# Side-chain swaps in a nanobody against a Methanobrevibacter UspA domain

The target, a UspA domain-containing protein from Methanobrevibacter: MYKKIIVPTDGSKNSEREIEKAIGLLEPNGELVIVTVAVKVKAHSLQSQGSLSNINDSLKERAIEIANEFASKIDPSINVSIEISSGNPADEIVKITDKVGGGLIVIASAGETGINKFLIGSVANKVLKTANSDVLLVQS

The starting binder, a nanobody (VHH) of 116 residues: QVQLQESGGGLVQAGGSLRLSCVASGRTFSIKRLVWFRQAPGKERKFVAAIVRERIKYAESVKGRFTISRDNAKNTVHLQMNSLKPEDTAVYYCHSPRRVSSPPYWGKGTQVTVSS

The site on the target comprised a helix carrying Ile64, Asn68, Glu69 and Ser72, a loop from Ile74 to Asn79, and a strand from Val80 to Ile84. Residues are numbered sequentially along each chain, not by an antibody convention. Every structure and binding outcome here was computed, and none was measured by experiment.

In the starting model, the binder's CDR1 placed Arg33 against the target's loop, while Phe47 of the framework and Ala50 and Val52 of CDR2 gathered around the target's Pro76. The binder's Arg53 and Lys57 formed salt bridges with the target's Glu69 and Asp75, respectively, and CDR3 lay along the strand. All swaps were made in the binder, each time on the running best.

Step 1. After Ala50Tyr + Pro97Met, the binder was predicted to show a large loss in affinity relative to the starting design. Ala50 had rested on the target's Pro76, and Pro97 on its Val80 and Ile82. The variant could not be placed reliably, so its contacts were unknown. A tyrosine ring may have crowded a spot that suited a methyl group, and methionine may have loosened a CDR3 that proline had stiffened. The swaps were discarded.

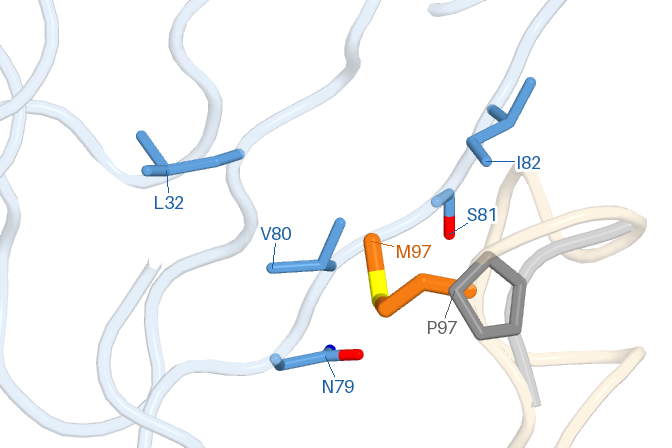
Pro97Met, overlaid on the earlier pose near the target's Val80, Ser81 and Ile82, with the old side chain gray, the new one orange and target residues blue. The close-ups each come from a single predicted structure, whose polar contacts are dashed; the text counts only contacts that most of the models share.

Step 2. Binding was examined for Pro97Leu + Val100Gly, and the computed result was a loss relative to the running best. Val100 had only grazed the target's Lys60 and Ile82, whereas Pro97 had been seated on the strand. No dependable pose emerged. Leucine kept position 97 hydrophobic, but both swaps gave the backbone more freedom, which may have made CDR3 harder to hold in place.

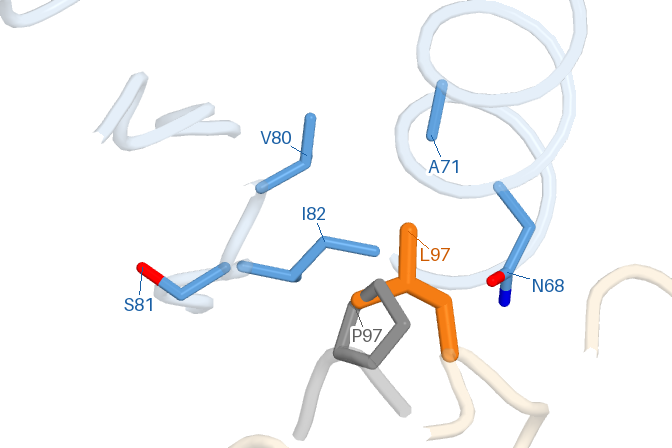
Pro97Leu beside the target's Val80, Ser81 and Ile82.

Step 3. The Arg99Gln + Val100Gly variant showed poorer predicted binding. In CDR3, Arg99 had brushed the target's Ile64, and Val100 was similarly peripheral. The variant's position on the target was uncertain, and such light contacts did not account for the loss. Glycine at position 100 was shared with step 2, making loop flexibility a possible cause, but the starting design remained the running best without that question being settled.

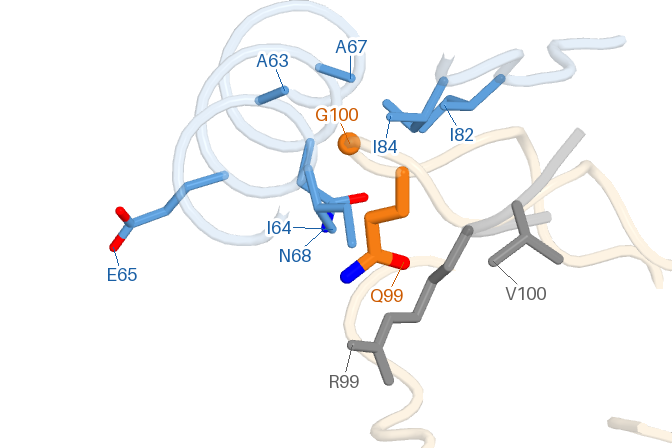
Arg99Gln + Val100Gly, overlaid on the earlier pose near the target's Ile64, Asn68 and Ile82.

Step 4. The Arg33Gln + Arg98Tyr variant was expected to lose affinity for the target. Arg33 had hydrogen-bonded to the backbone of the target's Ala71, Ile74, Asp75, Pro76 and Ile78, and Arg98 had formed a salt bridge with its Glu83. The model found no convincing arrangement for the variant. Arginine's guanidinium group is well suited to a cluster of backbone carbonyls, such as often lies exposed at the end of a helix. Shorter, uncharged glutamine probably could not take over that role, although the swap at 98 may also have contributed.

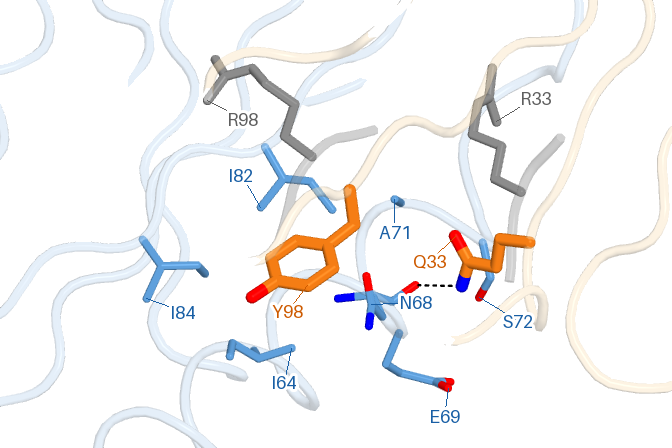
Arg33Gln + Arg98Tyr, with the target's Ile64, Asn68, Ala71, Ser72 and Ile82.

Step 5. Ser101Gln + Pro104Leu was predicted to render the binder less potent at binding the target. In CDR3, Ser101 had lain at the fringe of the target's Glu83, Ile84 and Lys99, and Pro104 had just reached its Ser81. The larger side chains yielded no trustworthy pose. The old contacts offered little explanation, though removing a proline could have altered the loop's shape. Neither swap was kept.

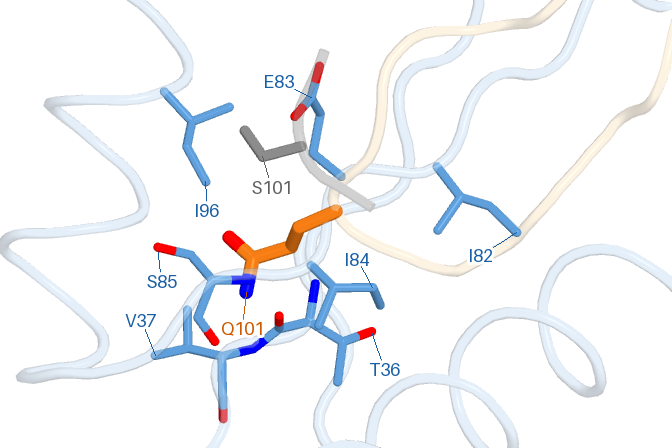
Ser101Gln, overlaid on the earlier pose near the target's Ile82, Glu83 and Ile84.

Step 6. The computed verdict on Arg33Phe + Ser101Phe was a large setback. Ser101 had little contact to lose, but Arg33 again gave up its hold on the target's loop, and the binding mode was left unresolved. Phenylalanine might have imitated arginine's packing against the target's Pro76 and Val80, but its ring could donate no hydrogen bonds to the backbone. Together with step 4, this suggested a need for arginine at 33, although neither step changed it alone.

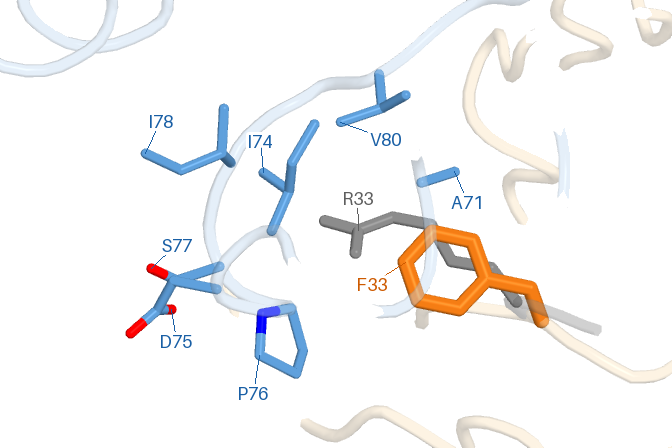
Arg33Phe, overlaid on the earlier pose among the target's Ala71, Ile74, Asp75, Pro76 and Ile78.

Step 7. After Arg98Met + Val100Asp, the binder showed a predicted gain in affinity over the running best. Position 98 traded its salt bridge with the target's Glu83 for packing against Ile64 and Ile82, while Asp100 made no lasting contact. The pose shifted: the binder's Pro97 gained a backbone hydrogen bond with the target's Ile82, and its Glu44 stopped packing on the target's Asn29. Methionine's flexible, nonpolar chain plausibly suited the isoleucines between helix and strand, and an exposed salt bridge is often worth little. The credit could not be divided, and both swaps were carried forward.

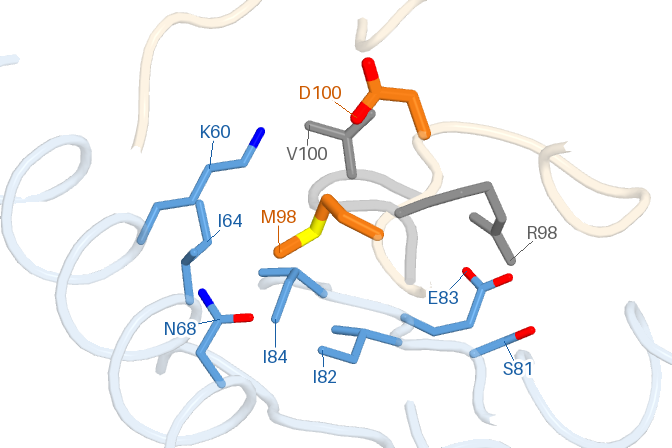
Arg98Met + Val100Asp, with the target's Lys60, Ile64, Ile82 and Glu83.

Step 8. For Lys32Asn + Val35Ala, the modelled result was a gain in binding over the running best. Both CDR1 side chains became smaller. Lys32 had packed against the target's Asn68, which Asn32 only skimmed, and Ala35 gave up valine's faint contact with the target's Pro76. Elsewhere, the binder's Lys57 gained packing on the target's Asp75, and His95 recovered its hydrogen bond to the target's Asn79. The swapped residues' own contacts did not explain the gain; less bulk may have let their neighbors settle closer. This variant became the running best.

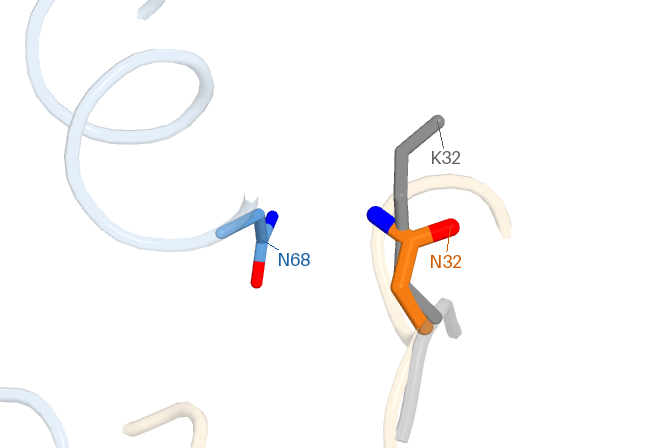
Lys32Asn beside the target's Asn68.

Step 9. The Arg53Ser + Asp100Leu variant showed poorer computed binding. Arg53 in CDR2 had packed on the target's Glu69 and Ser72 and formed a salt bridge with Glu69. Serine, short and neutral, kept only a glancing contact with Ser72. Leu100 found no stable partner where aspartate had lightly met the target's Lys60 and Ile84. The lost charge pair was the more evident cause, though an unpartnered leucine may have added a cost. The swaps were dropped.

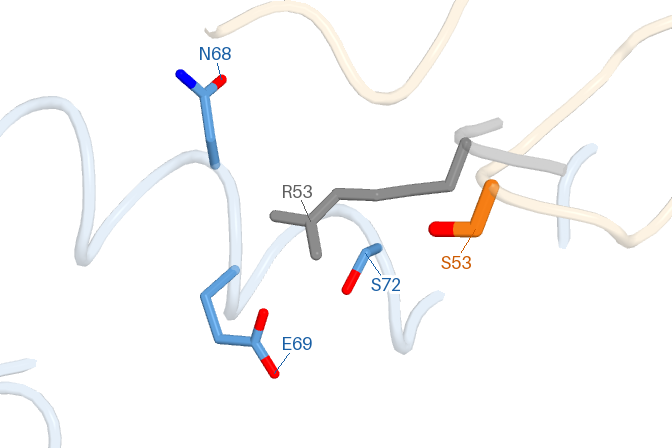
Arg53Ser, with the target's Asn68, Glu69 and Ser72.

Step 10. The Val52Ala + Arg53Tyr variant was expected to lose much of its affinity for the target. Ala52 still met the target's Pro76 but no longer reached Ser72. Tyr53 packed on Ser72 but could not pair with Glu69. The binder's Lys57 gained a hydrogen bond to the target's Ser77, but others disappeared: from Ser30 to the target's Asn68, from Arg33 to its Pro76 backbone, and from Glu44 to its Asn29. Bulk at 53 apparently did not substitute for charge, and trimming Val52 may have further unseated CDR2.

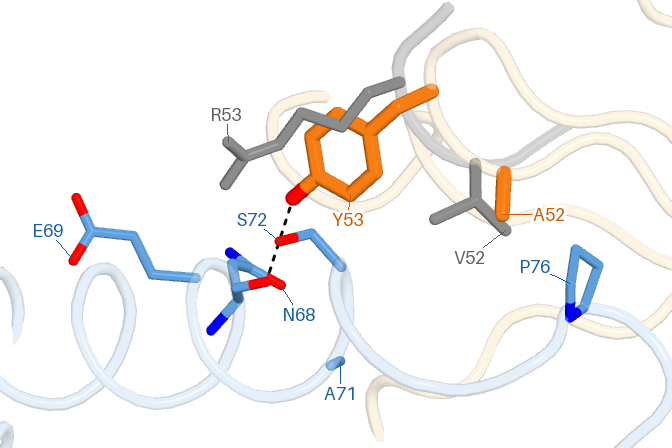
Val52Ala + Arg53Tyr, with the target's Glu69, Ser72 and Pro76.

Step 11. Met98Gln + Ser102Asp was predicted to leave the binder about as potent at binding the target as the running best. Gln98 retained just a trace of contact with the target's Ile82, where methionine had packed on Ile64 and Ile82. Position 102 exchanged a marginal contact with the target's Glu83 for one with its Lys99, and the binder's Ser30 lost its backbone hydrogen bond to the target's Asn68. Either methionine's packing was dispensable or aspartate compensated for it. The running best, with Met98 and Ser102, was retained.

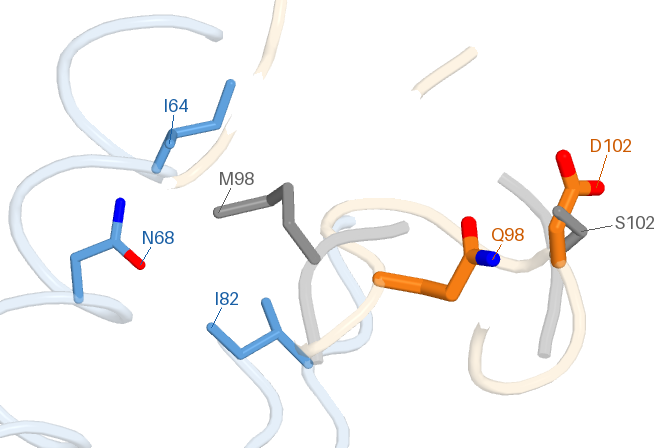
Met98Gln + Ser102Asp, with the target's Ile64, Asn68 and Ile82.

Step 12. The computed verdict on Arg99Asp + Pro103Gly was an improvement. Arg99 had grazed the target's Ile82 and Glu83, and Asp99 made no steady contact. Pro103 had not engaged the target, but Gly103 formed a backbone hydrogen bond with Ile82. The adjacent Ser102 now hydrogen-bonded to the target's Glu83 and the backbone of its Ile84, while Arg33 lost its bond to the target's Pro76 backbone. Glycine has the amide hydrogen that proline lacks and bends more freely, which probably helped CDR3 align with the strand. A contribution from Asp99 could not be excluded, and both swaps entered the running best.

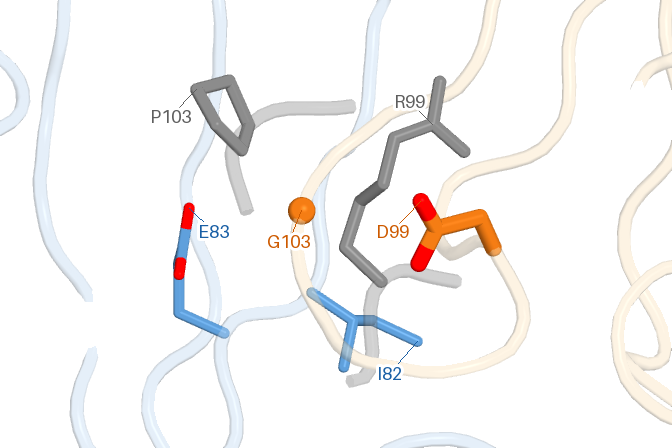
Arg99Asp + Pro103Gly beside the target's Ile82 and Glu83.

Step 13. After Met98Pro + Ser102Glu, the binder showed a large predicted loss in affinity relative to the running best. Met98 had covered the target's Ile64 and Ile82, and Ser102 had bonded to its Glu83 and Ile84. The variant had no well-defined pose. Proline may have distorted the backbone beside Pro97, while glutamate replaced a small hydrogen-bond donor with a negative charge that Glu83 would tend to repel. Neither was adopted.

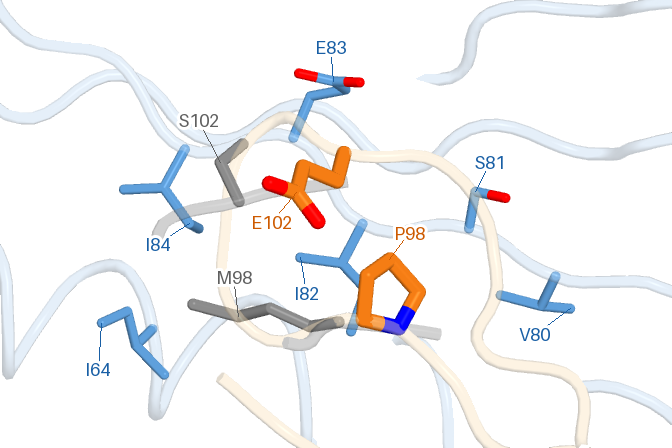
Met98Pro + Ser102Glu, with the target's Ile64, Ile82, Glu83 and Ile84.

Step 14. For Ala35Val + Pro97Leu, the modelled result was a large loss in binding relative to the running best. The restored Val35 touched the target's Pro76 only lightly. Pro97 had packed along the target's Val80, Ser81 and Ile82 and made a backbone hydrogen bond with Ile82; leucine kept only the packing on Ile82. Arg33 regained its bond to the Pro76 backbone, but the binder's Phe37, Arg55 and Lys57 lost packing on the target's Asn79, Pro76 and Asp75, respectively. As in steps 1 and 2, hydrophobicity alone seemed unable to replace proline's shape, although the added bulk at 35 may have shared the blame.

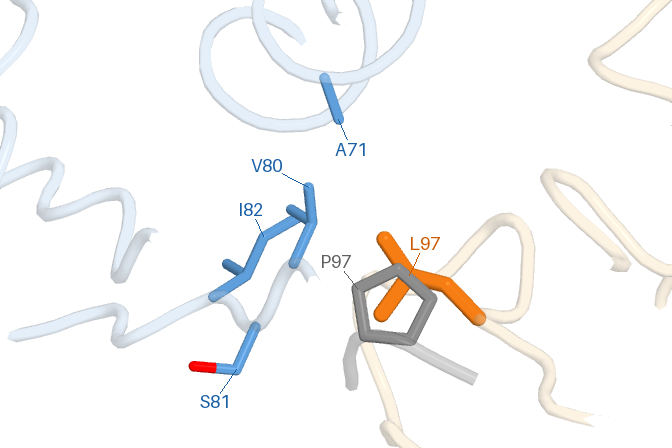
Pro97Leu, with the target's Ala71, Val80, Ser81 and Ile82.

Step 15. The Ser102Glu + Pro104Gly variant showed poorer predicted binding. Ser102's hydrogen bonds to the target's Glu83 and Ile84 vanished, as did Pro104's packing on its Ser81, and neither new residue held on to the target. Gly103 also lost its backbone bond with Ile82. The binder's Tyr105 instead packed on Ser81 and hydrogen-bonded to Glu83 and the Ile82 backbone. CDR3 thus appeared to have slipped along the strand, without recovering what it had lost. The swaps were not kept.

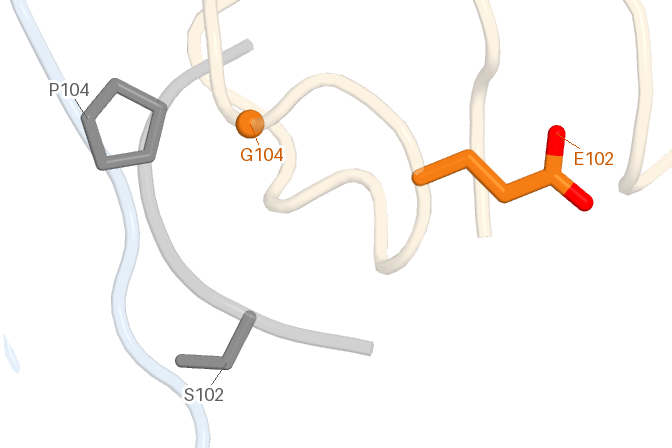
Ser102Glu + Pro104Gly, with the old binder laid onto the new pose and no target residue near enough to be drawn.

The best design overall came from step 12 and carried Lys32Asn + Val35Ala + Arg98Met + Arg99Asp + Val100Asp + Pro103Gly. It was predicted to bind far better than the starting design, with moderate confidence in the modelled interface.

The final sequence: QVQLQESGGGLVQAGGSLRLSCVASGRTFSINRLAWFRQAPGKERKFVAAIVRERIKYAESVKGRFTISRDNAKNTVHLQMNSLKPEDTAVYYCHSPMDDSSGPYWGKGTQVTVSS

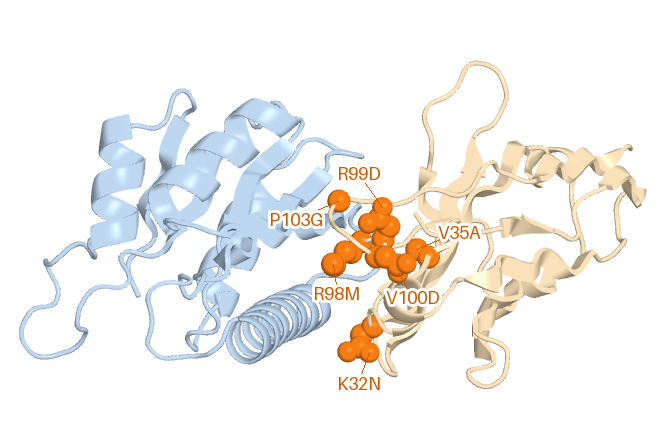
The final complex, with the target pale blue, the binder pale orange and the side chains that differ from the start as orange spheres.

At the target's helix end and loop, the predictions favored a binder with arginine at 33 to hydrogen-bond to the backbone of Ala71, Ile74, Asp75 and Ile78. They favored a close nonpolar fit around the target's Pro76, supplied by Phe47, Ala50 and Val52, with a small residue at 35. Long, positive side chains at 53 and 57 complemented the target's Glu69 and Asp75.

Along the target's strand, the predictions favored a CDR3 shaped for backbone pairing, with Pro97 and Gly103 bonding to Ile82, a small hydroxyl side chain at 102 for Glu83 and Ile84, and Pro104 against Ser81. Methionine at 98 suited the target's Ile64 and Ile82, though it did not appear essential, and aspartate was accommodated at the peripheral positions 99 and 100. Because swaps always came in pairs, each preference remained an inference. The changes the predictions argued against were replacing Arg33, Arg53, Pro97 or Pro104, adding bulk at 50, and placing proline at 98, glycine at 100 or glutamate at 102.